User: The target is a response regulator from an Anaerolineae bacterium.

Target sequence: MIRRILIVDDDPDILLLLTRSLTLVGPDYQLEVCQSGTEALTLGQIRPFDLVISDYSMDDLNGLQLASKLKERQPELKVILMSGNGYAGLAQKTAEAGLNGFISKPFKLAKVFETVRAVLEA

Starting binder: SVEEELRRKEAQYREVARIYNHNMRELARQLAKGSGARIERKIREIKIVLKKLKENLEDLEEEIEELRRRRGRNQ

A model of the two together, with the target as the first chain:
Amino acid sequence: MIRRILIVDDDPDILLLLTRSLTLVGPDYQLEVCQSGTEALTLGQIRPFDLVISDYSMDDLNGLQLASKLKERQPELKVILMSGNGYAGLAQKTAEAGLNGFISKPFKLAKVFETVRAVLEA
Amino acid sequence: SVEEELRRKEAQYREVARIYNHNMRELARQLAKGSGARIERKIREIKIVLKKLKENLEDLEEEIEELRRRRGRNQ
């Protein structure tokens, strides 16, 4: 089964790392990337995704706002947020918003792989 | 247990190492193509990824070494 995954982060090095790593972890993962919440919203209007992995801290649309807007069109969308702040309150807000995972930055790739597998296989 | 954690970290290391090795092979393939703006950009991108992968592997190596020292003290 093909799993369509959108990765949203304004850091192109993070997008490169995750794209090259996740394609090797799941041979059925089909990855798309973008650098802004607004671009991600546009892509979500064009096609559905199984999972969105989004940075929280984005200038135009933060990751919680993005998730809320995407879920308006696709209520079953799985979402993982990433944040460099490590706020305990943000992890709680993520769960309260009905989102599926949270990853603190800086992250270990093993944690990313584990979280993605858990969310997609749930 | 220390032994369970060690096995888990060693499995994580092997997974990240496979990704590192794949990117090393792709780098070699791009270098063999010669020069050009597109090839040079691809090479720079792969090198960025390799640097971050190497940092992850070094962190795992350090964790594994510490777990092995703890295991040795418990024997």

Reply: All structures and binding outcomes here are predicted from modeled interfaces, not measured.

User: What does mutating the binder's asparagine 23 to glutamine do?

Reply: Predicted affinity increases. The starting binder has no reliable placement, whereas Gln23, on helix 1, hydrogen-bonds to target Arg20 and rests against it, perhaps thanks to its longer reach. This mutant becomes the parent.

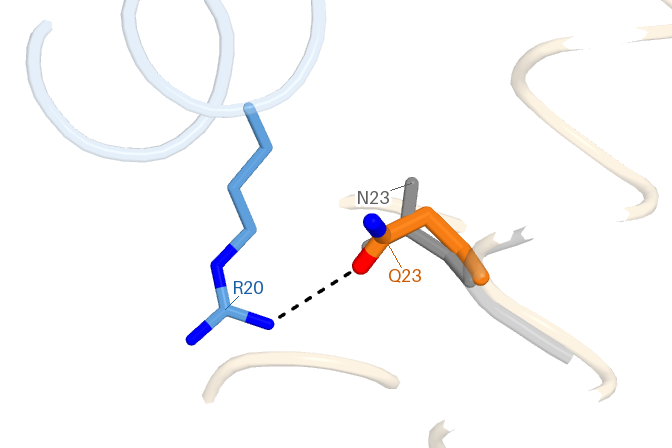
Asparagine 23 to glutamine beside Arg20, with the old side chain gray, the new one orange and target residues blue. These views use one predicted model apiece and draw its polar contacts as dashes; the text follows the consensus of the predictions, so the two can differ.

User: And valine 49 to glutamine, on helix 2?

Reply: Predicted affinity decreases sharply. Val49 nestles against target Leu16, Leu17 and Arg20, a largely greasy patch that probably suits a polar amide poorly. The mutant has no dependable pose, and the parent stays.

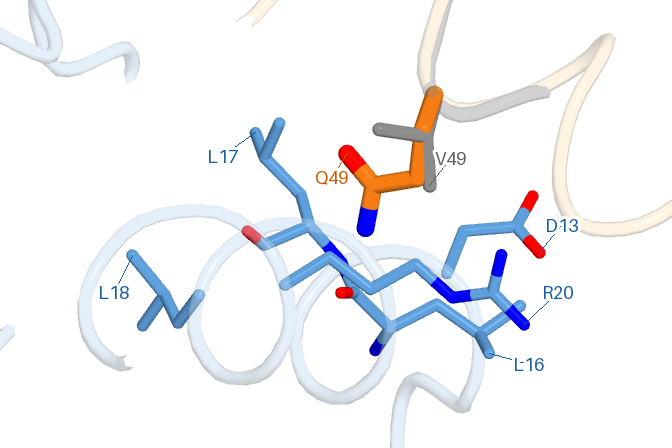
Valine 49 to glutamine, overlaid on the parent's pose near target Leu16, Leu17 and Arg20.

User: Glutamate 45 to isoleucine?

Reply: The calculation strongly disfavors it. Glu45, on helix 2, touches target Leu16 and forms a salt bridge with Arg20. Isoleucine cannot pair with that charge, which may be why the docking becomes uncertain.

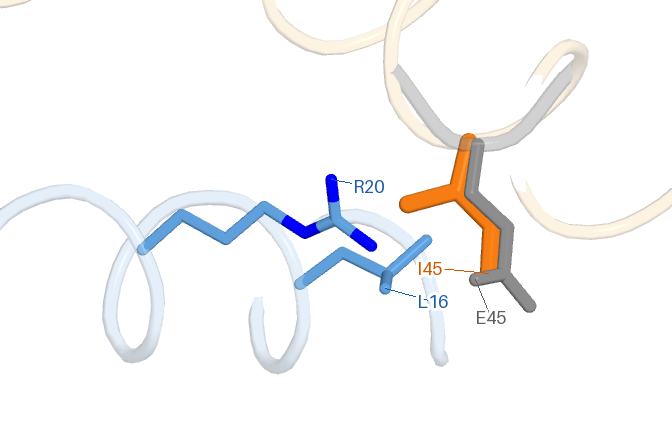
Glutamate 45 to isoleucine, overlaid near target Leu16 and Arg20.

User: What about arginine 18 to methionine, isoleucine 19 to arginine, leucine 53 to lysine and asparagine 56 to arginine together?

Reply: Predicted affinity is far lower, with no reliable pose. In the parent, Arg18 and Asn56 hydrogen-bond to the target backbone at Leu24 and Leu109, respectively. Ile19 lies against target Ser21, Leu24 and Phe113, and Leu53 against Leu17. Burying charges there is plausibly costly, but no mutation can be singled out.

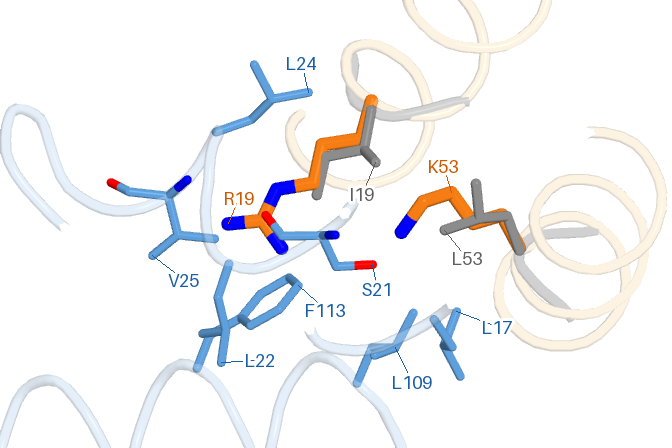
Isoleucine 19 to arginine and leucine 53 to lysine, overlaid near target Leu17, Leu24 and Phe113.

User: Lysine 52 to glycine?

Reply: Predicted affinity decreases steeply. Lys52 leans on target Leu17, while the mutant cannot be placed with confidence. Glycine removes the side chain and may also loosen helix 2.

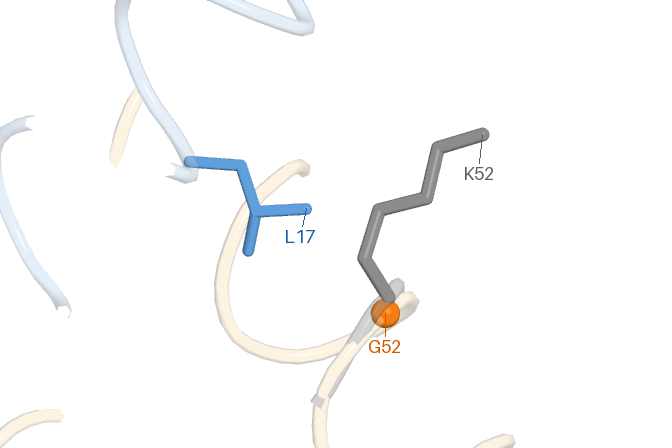
Lysine 52 to glycine, overlaid near target Leu17.

User: How about combining glutamate 15 to asparagine, arginine 18 to glutamine, glutamine 23 to leucine and valine 49 to leucine?

Reply: This mutant is heavily disfavored by the calculation and lacks a credible pose. The parent's Glu15 touches target Phe113 and pairs with Arg117, a salt bridge that neutral asparagine cannot make. Leu23 cannot keep the hydrogen bond to target Arg20, and the Arg18 backbone bond and Val49 packing may suffer too. Their separate effects are unknown.

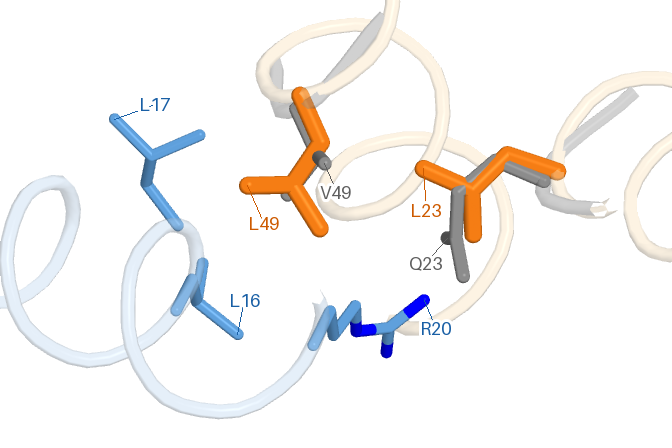
Valine 49 to leucine and glutamine 23 to leucine, overlaid near target Leu16, Leu17 and Arg20.

User: Valine 16 to isoleucine?

Reply: Predicted affinity is much higher, making this the parent. On helix 1, Val16 only grazes target Phe113, while Ile16 also brushes Leu109 and Ala110. The added carbon may fill this nonpolar patch better, though such light contacts hardly explain the size of the gain, especially as binder Asp59 loses its salt bridge to target Lys108.

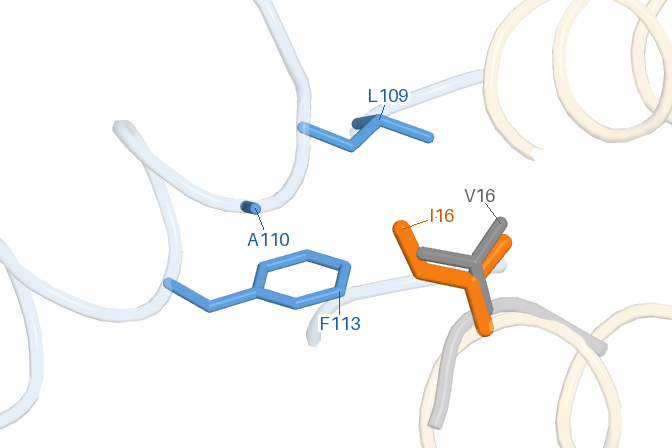
Valine 16 to isoleucine beside target Leu109, Ala110 and Phe113.

User: Asparagine 56 to glutamine?

Reply: Predicted affinity is much lower. Asn56, on helix 2, sits against target Leu109 and hydrogen-bonds to its backbone, but the mutant finds no convincing placement. The longer amide may fit poorly in this particular parent.

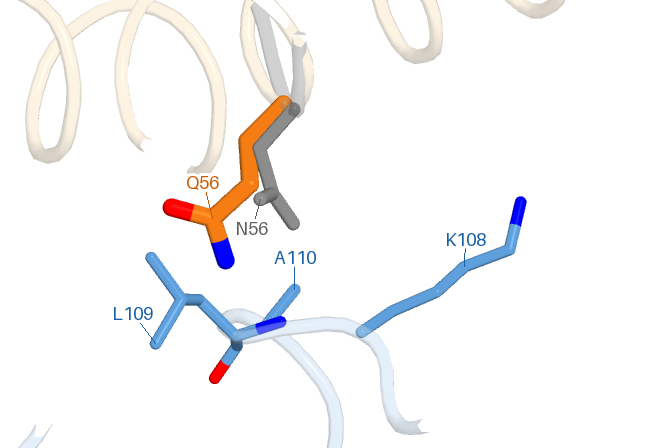
Asparagine 56 to glutamine, overlaid near target Lys108, Leu109 and Ala110.

User: Arginine 8 to lysine?

Reply: Predicted affinity is essentially unchanged, so the parent stays. Arg8, on helix 1, skims target Glu114, and Lys8 forms a salt bridge with it. Competition from water may leave that pairing worth little.

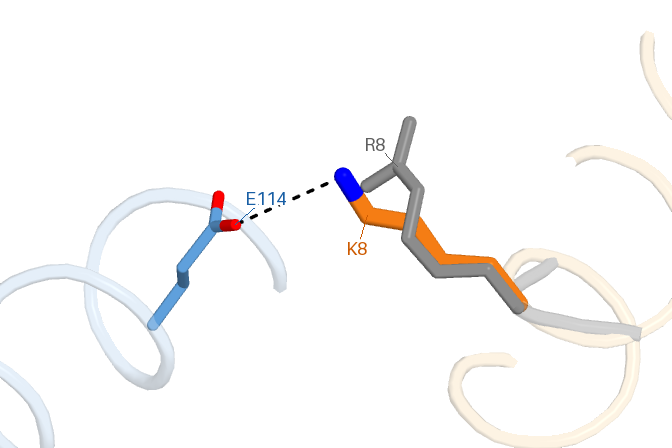
Arginine 8 to lysine beside target Glu114.

User: Lysine 52 to methionine?

Reply: The calculation strongly disfavors this mutation. Met52 keeps lysine's contact with target Leu17 and adds Asp13, while binder Leu53 also settles against Leu17. These contacts do not explain the loss.

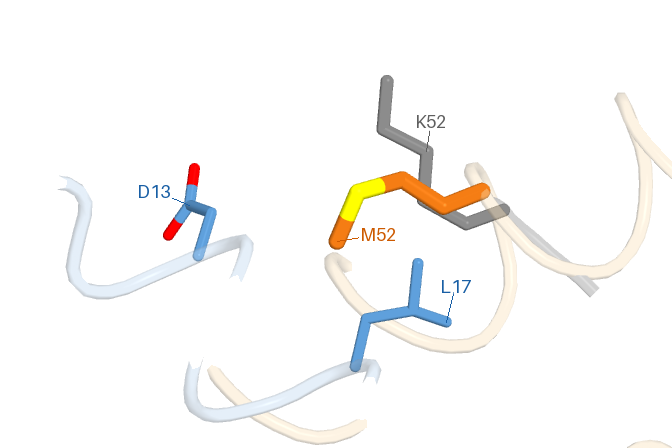
Lysine 52 to methionine beside target Asp13 and Leu17.

User: What about arginine 41 to lysine, isoleucine 46 to alanine, lysine 52 to methionine and asparagine 56 to glutamine, all on helix 2?

Reply: Predicted affinity increases, and all four pass into the new parent. Gln56 hydrogen-bonds to the target backbone at Phe107 as well as Leu109, and lies against Lys108 and Leu109. Met52 again meets target Asp13 and Leu17. Position 41 makes no lasting contact with either side chain, and position 46 still only grazes target Arg20.

Elsewhere, binder Ile16 settles onto target Ala110 and Leu53 onto Leu17, though binder Lys9 approaches the like charge of target Lys108. Met52 and Gln56 are each strongly disfavored alone, so the mutations seem to depend on one another, perhaps through a shift in how the helix sits.

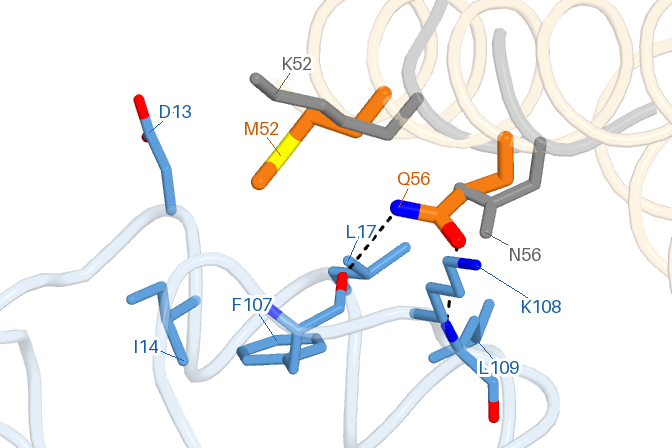
Asparagine 56 to glutamine and lysine 52 to methionine beside target Asp13, Leu17, Phe107, Lys108 and Leu109.

User: Histidine 22 to glutamine?

Reply: Predicted affinity is lower. Both side chains reach target Leu24 from helix 1, so the contacts give no clear reason. The flat histidine ring may cover the leucine better.

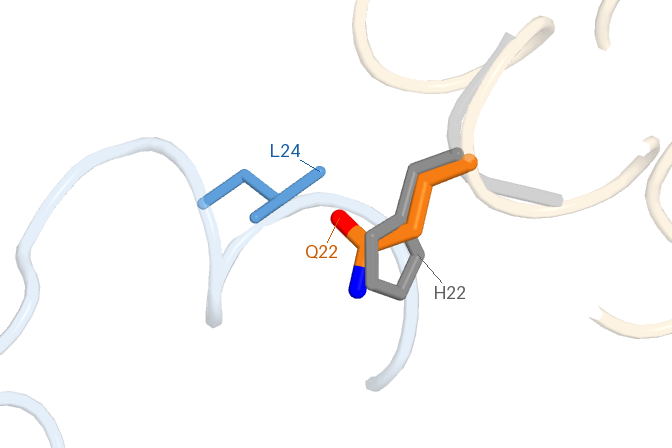
Histidine 22 to glutamine beside target Leu24.

User: And glutamine 12 to leucine, glutamate 45 to serine, valine 49 to isoleucine and glutamate 63 to lysine?

Reply: Predicted affinity decreases greatly, and the pose becomes unreliable. The parent's Glu45 and Glu63 form salt bridges with target Arg20 and Lys108, so removing one charge and reversing the other probably hurts. Altered packing where Gln12 meets target Ala110, or where Val49 meets the leucine patch, could also contribute.

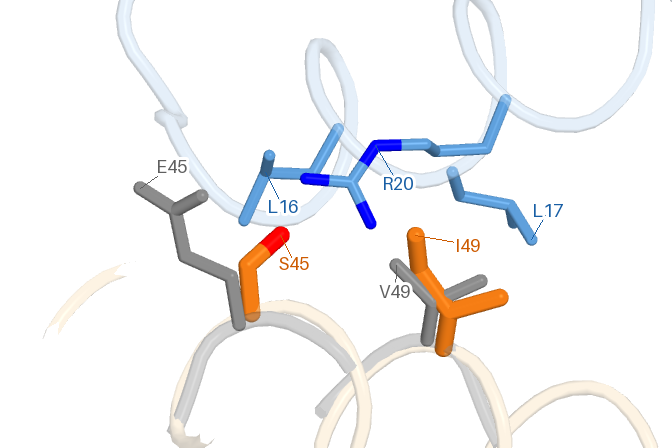
Valine 49 to isoleucine and glutamate 45 to serine, overlaid near target Leu16, Leu17 and Arg20.

User: What does arginine 8 to lysine do in this parent?

Reply: Predicted affinity stays about level. Arg8 has no persistent contact here, and Lys8 again pairs with target Glu114 without evident benefit. Arginine remains.

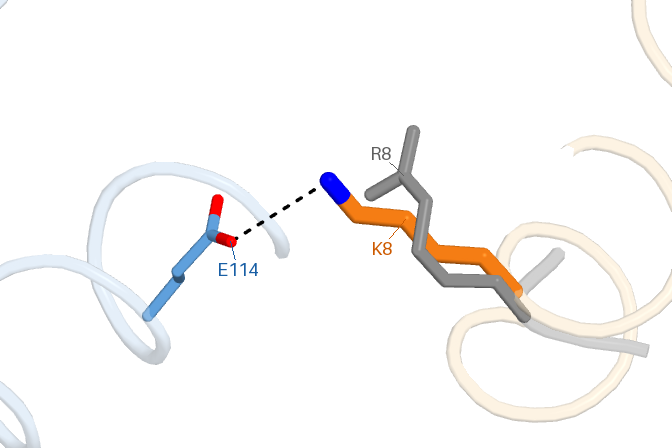
Arginine 8 to lysine near target Glu114.

User: Glutamine 75 to asparagine?

Reply: The calculation is about neutral on it, and the parent stays. Neither side chain, in the loop at the binder's end, keeps contact with the target.

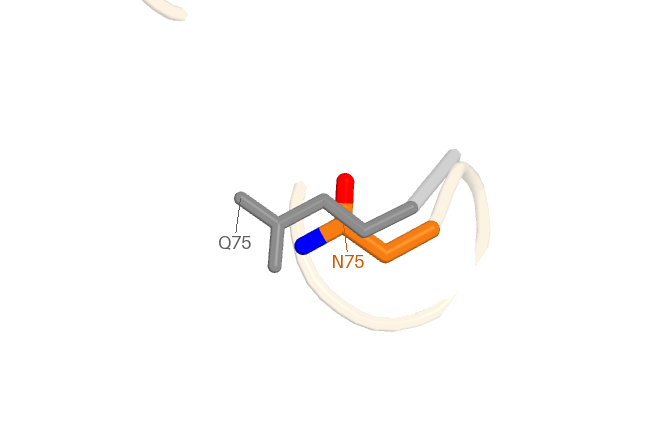
Glutamine 75 to asparagine, with no target residue near enough to draw.

User: Glutamate 15 to tyrosine, histidine 22 to methionine, methionine 52 to valine and leucine 53 to methionine?

Reply: Predicted affinity is far lower, with no trustworthy placement. Tyr15 cannot keep the salt bridge to target Arg117, and the other mutations reshape side chains that rest on target Leu24, Asp13 and Leu17. Any of these could contribute.

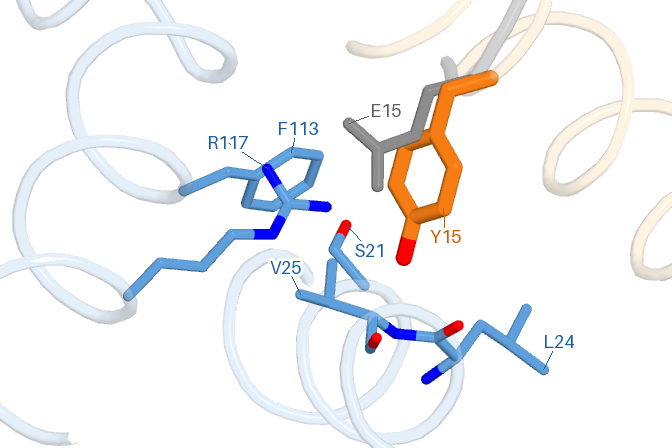
Glutamate 15 to tyrosine, overlaid near target Leu24, Phe113 and Arg117.

User: Which design is best overall?

Reply: The current parent, whose predicted affinity is far higher than the starting binder's and whose interface is modeled confidently. It carries valine 16 to isoleucine, asparagine 23 to glutamine, arginine 41 to lysine, isoleucine 46 to alanine, lysine 52 to methionine and asparagine 56 to glutamine.

Its sequence: SVEEELRRKEAQYREIARIYNHQMRELARQLAKGSGARIEKKIREAKIVLKMLKEQLEDLEEEIEELRRRRGRNQ

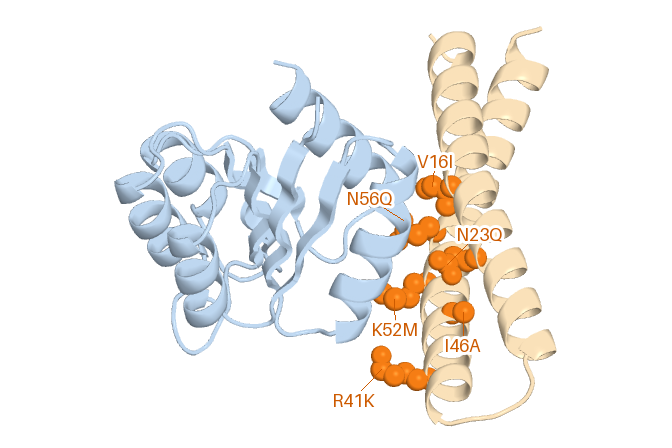
The final complex, with the target pale blue, the binder pale orange and mutated side chains as orange spheres.

User: What does this target want from a binder?

Reply: The predictions favor two helices covering its hydrophobic face. On helix 1, Ile16 meets target Ala110, Ile19 covers Leu24 and Phe113, and His22 rests on Leu24. On helix 2, Val49 and Leu53 cover the patch around target Leu17.

Around that core, they favor a long amide at binder position 23 beside target Arg20, and retain Glu15, Glu45 and Glu63 opposite target Arg117, Arg20 and Lys108. Binder Arg18 and Gln56 bond to the target backbone. Ile16 and Gln23 each help as single mutations, whereas Met52 and Gln56 are favored only in the combination with Lys41 and Ala46.

The predictions argue against glutamine at binder position 49 or 22, glycine at 52, isoleucine in place of Glu45 and, less certainly, charges at 19 and 53. An added salt bridge from position 8 brings no predicted gain.